Design review of a minibinder for a Burkholderiales DUF4404 family protein

The binder covered a mostly helical surface of the target, a DUF4404 family protein from Burkholderiales. Leucines and other hydrophobic residues ran through the middle of this surface, with polar and charged groups around them and an acidic stretch along one side.

Target sequence, possibly one domain of the full protein: MDQEQLKASLKGLHKQLANTEEVDHELQHLLAVLNSDIEQILDKEDEREADANTFGLAGRARELTARFAAQHPTLEPTLRELARILGNMGI

Starting binder, 72 residues: SESEEEALETREGVLLILGRILFDFFVKHGLLTKRRARIFARLARRIARRSGNPGLSEAARRAYRRFRAAAQ

A model of the two together, with the target as the first chain:
């Protein structure tokens, strides 16, 4: 169940991003923040610290889902589902 | 090649796939910088070296070569 939902969400995200012809500032910001969140995850594993990261990938996806609900309605459900799945995985 | 779908059950597999999706988007729109590519390469290398799943490790090594080329 979770595997098929996750696969569909990631395929949906990939397809929606591949079909995006215009990159507004907020979409660019969202994706750059996710790249930076990945760097933070790698840095925390190197330093073995768990203290300061209150905005994991799941939390970031939820925040940006709320910001984009009106401007990117086709991305909003996919980002919401991705946030749920990432939260269940502890990311 | 399709062992990545089995890897969707792990944190590392999901991160690798998400990284590839973001990488493709950045390349398509001319948004990939060398710094961003290095982050993706770090992720892929970490997974390739630390995964106990041979399929995921192989997929991560393929991604690493692609990401590293963009980071240079």
């Amino acid at each position: 169940m979770d595997q098929e939902q996750l696969k569909a969400s990631l395929k949906g995200l990939h397809k929606q991003l591949a079909n995006t012809e215009e990159v507004d500032h907020e979409l660019q910001h969202l994706l750059a923040v996710l790249n930076s969140d990945i760097e933070q995850i790698l840095d925390k594993e190197d330093e073995r610290e768990a203290d300061a990261n209150t905005f994991g990938l799941a939390g970031r996806a939820r925040e940006l889902t709320a910001r984009f609900a009106a401007q990117h309605p086709t991305l909003e459900p996919t980002l919401r589902e991705l946030a749920r799945i990432l939260g269940n995985m502890g990311i | 090649s399709e062992s990545e779908e089995e890897a969707l059950e792990t944190r590392e597999g999901v991160l690798l796939i998400l990284g590839r999706i973001l990488f493709d988007f950045f390349v398509k729109h001319g948004l990939l910088t060398k710094r961003r590519a290095r982050i993706f390469a770090r992720l892929a290398r970490r997974i390739a070296r630390r995964s106990g799943n041979p399929g995921l490790s192989e997929a991560a090594r393929r991604a690493y070569r692609r990401f590293r080329a963009a980071a240079q």

All structures and binding outcomes here were predicted by computer, and none was measured. Each variant was built on the best design so far, called the reference, and compared with it. The starting binder was the first reference, and it met the target mainly through its first three helices. Residues named in changes belong to the binder.

Variant 1. R36I was likely a wash. In the binder's third helix, R36 had rested against target N35, whereas the shorter isoleucine only grazed it. Elsewhere, binder L8 picked up a contact with target Q3. The arginine had formed no salt bridge with the target, which may be why its charge and reach could be spared. The change was not kept.

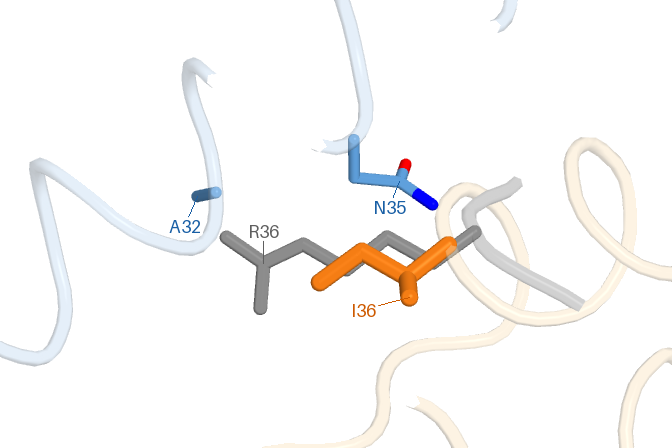
R36I is shown near target A32 and N35, with the old side chain in gray, the new one in orange and target residues in blue. Dashes in these pictures mark polar contacts in a single prediction; some don't hold up in repeat predictions, and the text doesn't count them.

Variant 2. The sequence containing R11L was predicted to bind more loosely. R11, in the second helix, had lain against target M89 and I91, near the end of the target chain. With leucine there, the binder could not be placed reliably. Leucine might seem a natural partner for these hydrophobic residues, but arginine offers both a long nonpolar stem and a polar tip, and one or both may have been needed. R11 stayed.

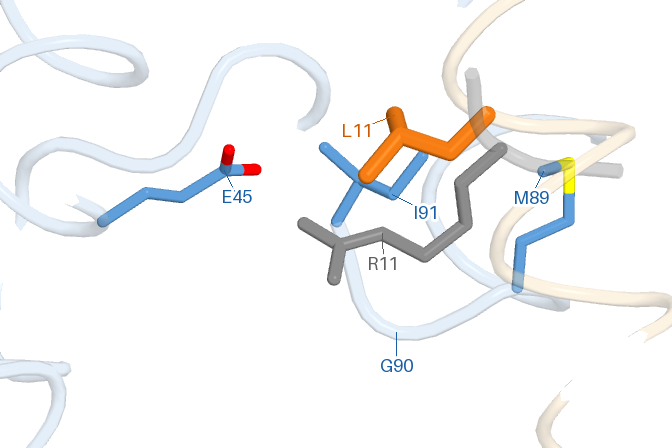
R11L is shown with target E45, M89, G90 and I91.

Variant 3. D24E likely made the binder neither tighter nor looser than the reference. D24, in the second helix, had formed a hydrogen bond with target H14, and glutamate formed one too. The site apparently had room for an extra methylene when the carboxylate was preserved. With no gain predicted, aspartate was retained.

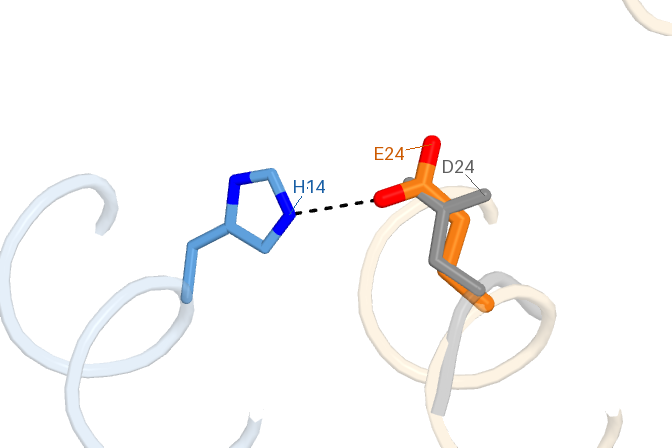
D24E is shown beside target H14.

Variant 4. I17F seemed neutral for predicted binding. I17, in the second helix, had packed against target L10, and the phenylalanine ring kept that contact while reaching target K11. Binder E5 gained packing against target K7, but binder L15 lost its contact with target I91. The larger side chain appeared to shift contacts around without improving the fit overall, and it was not adopted.

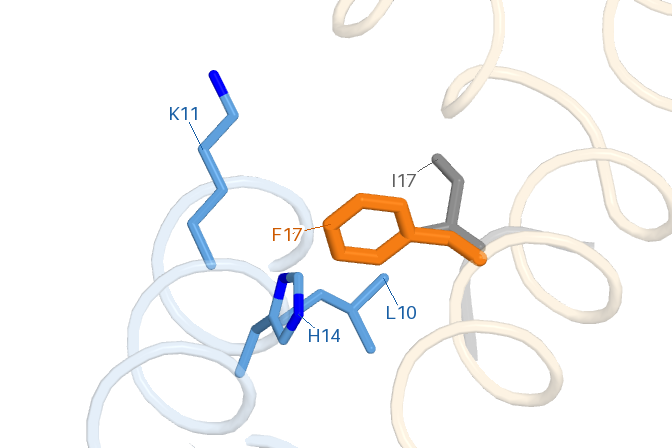
I17F is shown with target L10, K11 and H14.

Variant 5. E5W/E9K/I21L was likely a setback. In the first helix, E5 had made a backbone hydrogen bond to target Q3 and a salt bridge with target K7, while E9 had only brushed target Q3 and M89. In the second helix, I21 had sat against target L10, L13 and H14. The variant gave no dependable binding arrangement. Tryptophan could not have kept the salt bridge, lysine reversed a charge, and leucine altered the shape of a packed side chain. Any of these could have mattered, and all three were dropped.

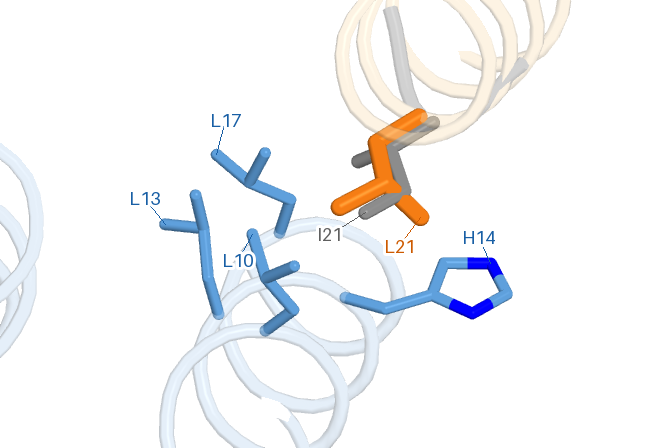
I21L, one of the changes in this variant, is shown with target L10, L13, H14 and L17.

Variant 6. The sequence containing R11Q/L18Y/F25D was expected to hold the target more loosely. All three positions lay in the second helix. R11 had contacted target M89 and I91, L18 had lightly touched target L13, L57 and L82, and F25 had nestled among target L17, V23, L27 and L31. How the variant would sit on the target was uncertain. Burying aspartate in that hydrophobic patch would be costly, but the loss of R11 or the bulk of Y18 could also have been responsible. The reference stood.

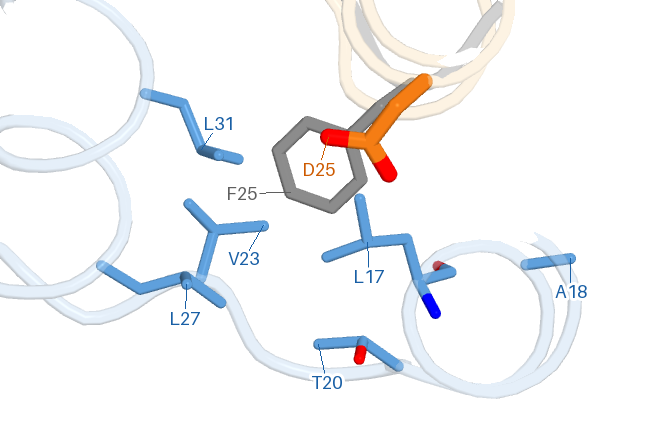
F25D is shown with target L17, A18, T20, V23, L27 and L31, with the variant laid onto the earlier design's pose.

Variant 7. R42Y likely made the binder looser than the reference. From the third helix, R42 had packed against target L42 and formed salt bridges with target D43 and D46. The tyrosine variant had no convincing placement on the target. An aromatic ring can pack against leucine but offers no positive charge to the aspartates, so lost charge pairing was a plausible cause. Arginine was retained.

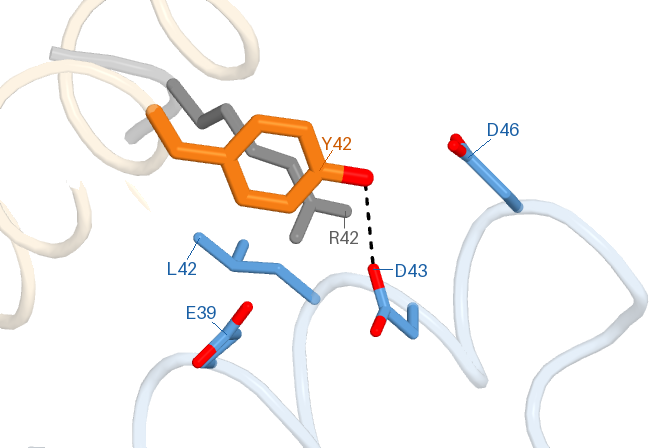
R42Y is shown with target E39, L42, D43 and D46.

Variant 8. F25M/K28N/R42A seemed to hurt predicted binding. In the second helix, F25 had filled the hydrophobic patch around target L17 and L31, and K28 had hydrogen-bonded to the backbone of target A18. R42 had paired with target D43 and D46. The variant yielded no trustworthy complex. It traded a rigid ring for a flexible chain, shortened a hydrogen-bond donor and removed a positive charge. The result agreed with variant 7 on the value of R42, although the separate effects could not be told apart. None of the changes was kept.

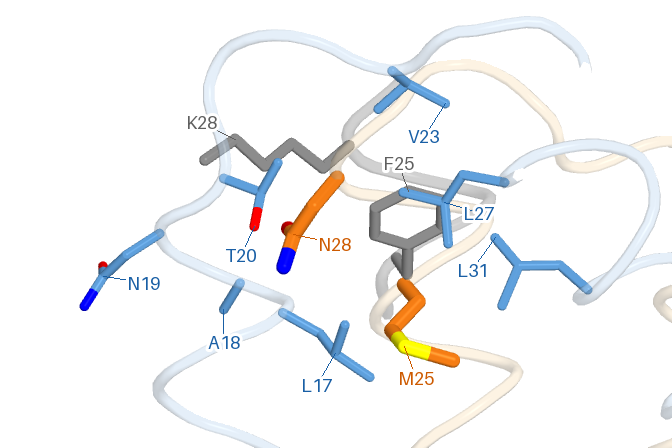
F25M and K28N are shown with target L17, A18, N19, T20, V23, L27 and L31.

Variant 9. L8F probably made no real difference to predicted binding. L8, in the first helix, had leaned on target K7, whereas phenylalanine found no lasting partner on the target. Binder T10 gained a contact with target Q3 and binder F26 with target A32, while binder F25 lost target L27. Either the original contact contributed little or these shifts made up for it. L8 remained.

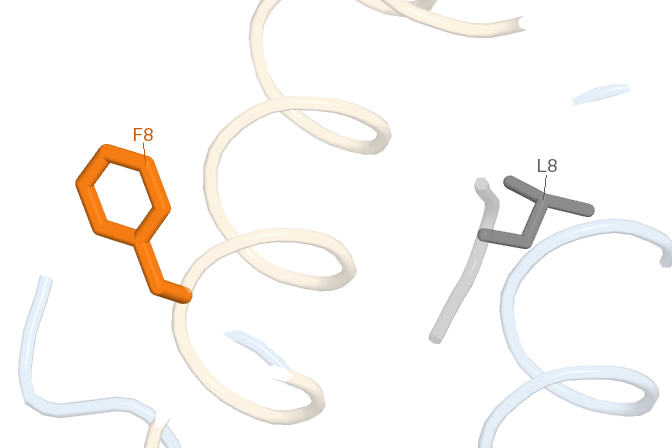
L8F is shown with the old binder laid onto the new pose, where no target residue is close enough to be drawn.

Variant 10. The sequence containing I39R was predicted to bind far more tightly. I39, in the third helix, had packed against target N35, I38 and E39. Arginine replaced that packing with a salt bridge to target E39, so the gain plausibly came from giving an acidic residue a charged partner. The wider interface also shifted. Binder L15 moved from target I91 to target I38 and L42, binder V14 lost target L6, and binder K28 lost its hydrogen bond to the backbone of target A18. Binder E12 came close to target E45, a pairing of like charges that the design evidently tolerated. This variant became the reference.

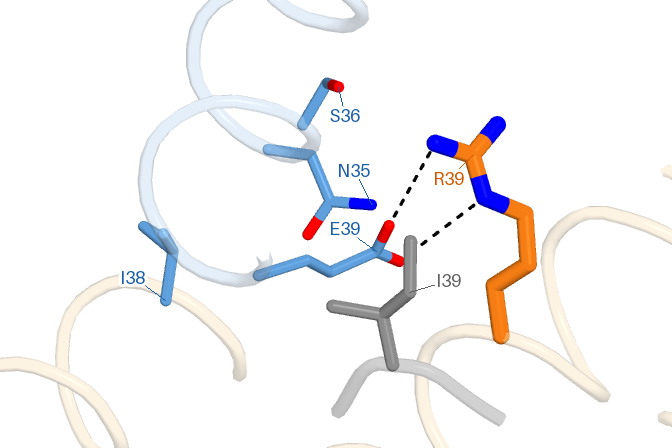
I39R is shown with target N35, S36, I38 and E39.

Variant 11. D24N likely made the binder much looser than the new reference. D24 had both hydrogen-bonded to target H14 and packed against it, but asparagine made only glancing contact. The two side chains are nearly the same size, and the amide lacks the negative charge and is a weaker hydrogen-bond acceptor. Since glutamate had been tolerated in variant 3, the carboxylate appeared to matter more than the exact length. D24 stayed.

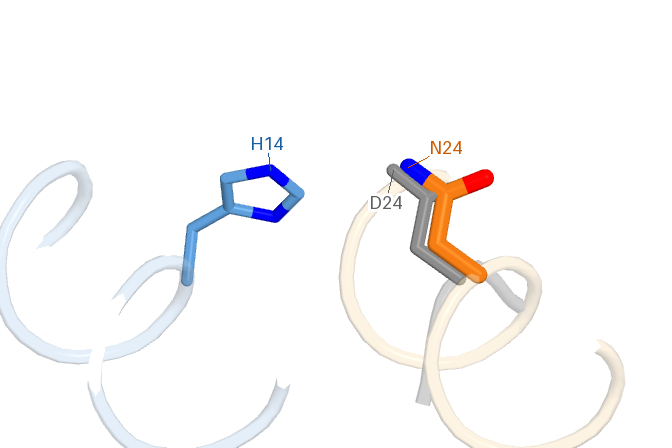
D24N is shown beside target H14.

Variant 12. K28Y appeared to leave predicted binding about where it was. In this reference, K28, late in the second helix, simply rested against target A18, and tyrosine did the same. Either a lysine stem or an aromatic ring could apparently cover that small side chain. The change was not carried forward.

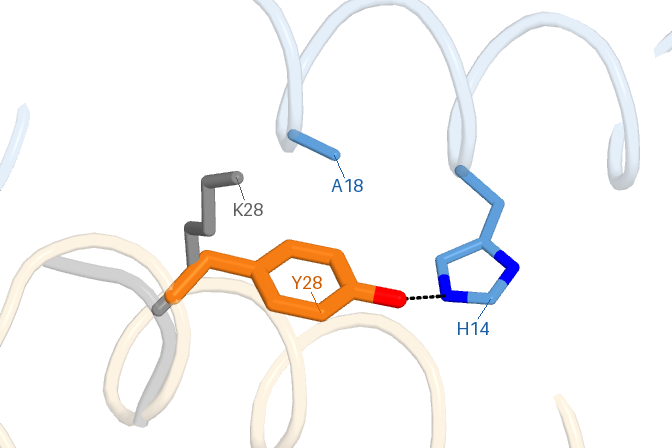
K28Y is shown with target H14 and A18.

Variant 13. L22Y was likely a major setback. L22, in the second helix, had fitted against target L31, L34 and N35, near the middle of the interface. With tyrosine, no reliable bound structure emerged. The larger ring may have crowded the target helix, or its hydroxyl may have been buried without a partner. Leucine was retained.

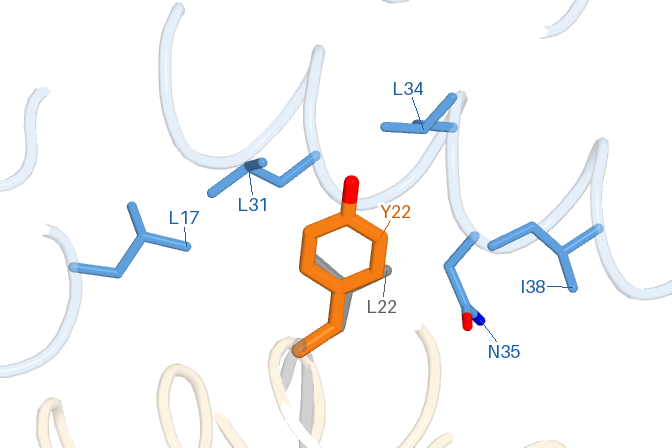
L22Y is shown with target L17, L31, L34, N35 and I38.

Variant 14. The sequence containing R46K was predicted to bind more tightly. R46, in the third helix, had packed against target L42 and D43 and formed salt bridges with target D43 and D46. Lysine preserved the salt bridges and the contact with L42, giving up only the packing on D43. Both side chains suited the acidic patch, and the contacts did not explain the preference for lysine. This variant became the reference, now carrying I39R/R46K.

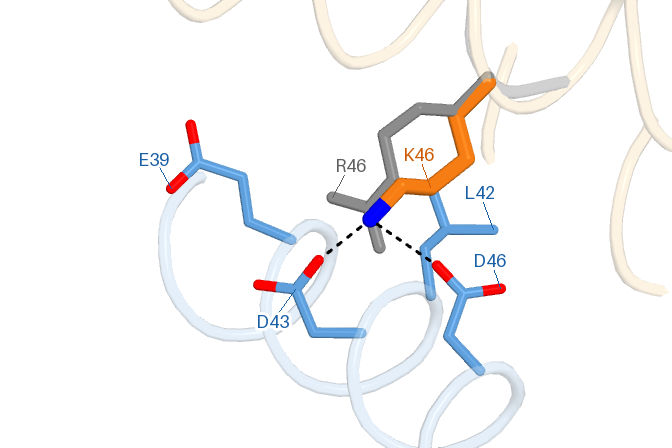
R46K is shown with target E39, L42, D43 and D46.

Variant 15. L16F/F26L/L31S likely made the binder tighter than the reference. In the second helix, L16 had lacked a consistent target contact, whereas phenylalanine reached target L42. F26 had touched target L31 and A32, and the smaller leucine kept only A32. In the following loop, binder L31 had packed against target Q28, and serine formed a hydrogen bond with it instead. Binder E5 gained packing on target K7, binder L8 moved from target Q3 to L10, and binder L15 lost target I41. Binder R11 lost target I91 but gained a hydrogen bond to the backbone of target M89. The added hydrophobic cover and the polar partner for glutamine were both plausible benefits, though no single change could be credited. All three entered the reference.

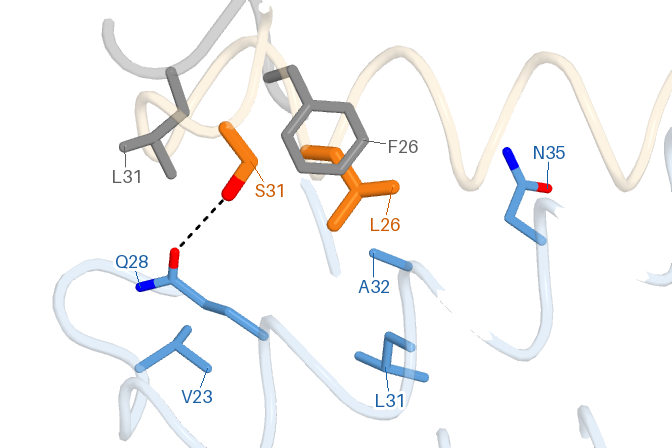
F26L and L31S are shown with target V23, Q28, L31, A32 and N35.

Variant 16. I21K seemed to weaken predicted binding. I21 had packed against target L10, L13 and H14. Lysine still reached L10 and H14 but lost L13, while binder L26 gained a contact with target N35. A flexible, charged side chain probably filled this largely hydrophobic site less well than branched isoleucine. The change was discarded.

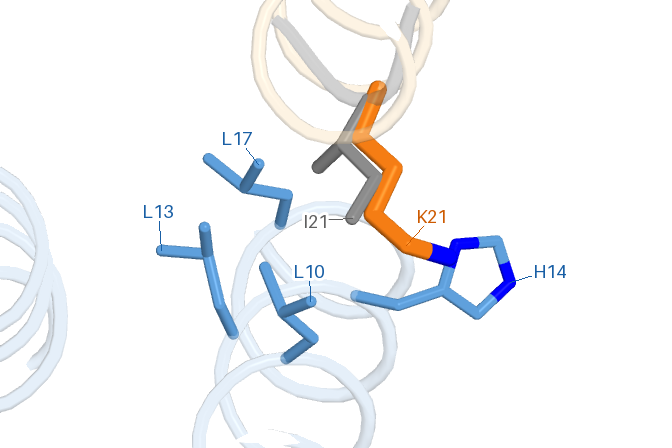
I21K is shown with target L10, L13, H14 and L17.

The best design overall was variant 15, which carried L16F/F26L/L31S/I39R/R46K. It was predicted to bind far better than the starting binder, and its interface was modelled with confidence.

Final binder sequence: SESEEEALETREGVLFILGRILFDFLVKHGSLTKRRARRFARLARKIARRSGNPGLSEAARRAYRRFRAAAQ

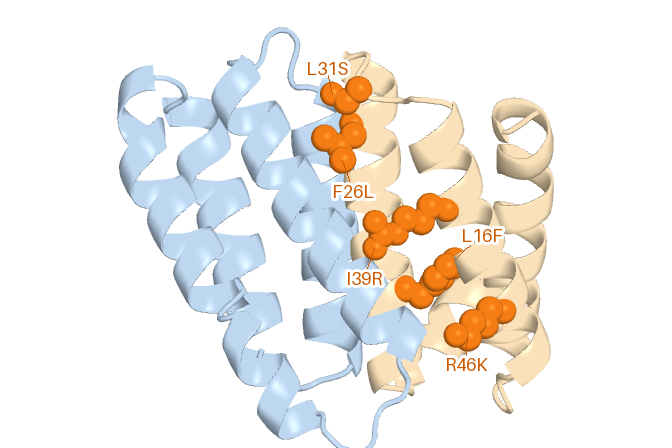
The whole final complex is shown with the target in pale blue, the binder in pale orange and the side chains that differ from the start as orange spheres.

For this target, the predictions favored a hydrophobic second helix flanked by specific polar contacts. In the final model, binder I21 covered target L10, L13 and H14, binder L22 met target N35 and L82, and binder F25 lay against target L17, T20, V23 and L31. Binder V14, L15 and L18 extended that packing, although they were never changed alone. Isoleucine was preferred to lysine at position 21, and leucine strongly to tyrosine at 22. F25 was replaced only alongside other changes, so its importance rested mainly on its contacts. F16, L26 and S31 were favored as a set.

Along the target's acidic stretch, the predictions favored positive charge on the binder's third helix, above all arginine at 39 facing target E39, and also lysine at 46 facing target D43. Elsewhere, they favored a carboxylate at binder position 24 and arginine at 11 and 42, although D24 and R42 showed no steady target contact in the final model. The substitutions tried at 8, 17 and 36, and tyrosine at 28, brought no predicted gain. The changes the predictions argued against were neutralizing D24, putting leucine at 11 or tyrosine at 42, introducing lysine at 21 and enlarging L22 to tyrosine.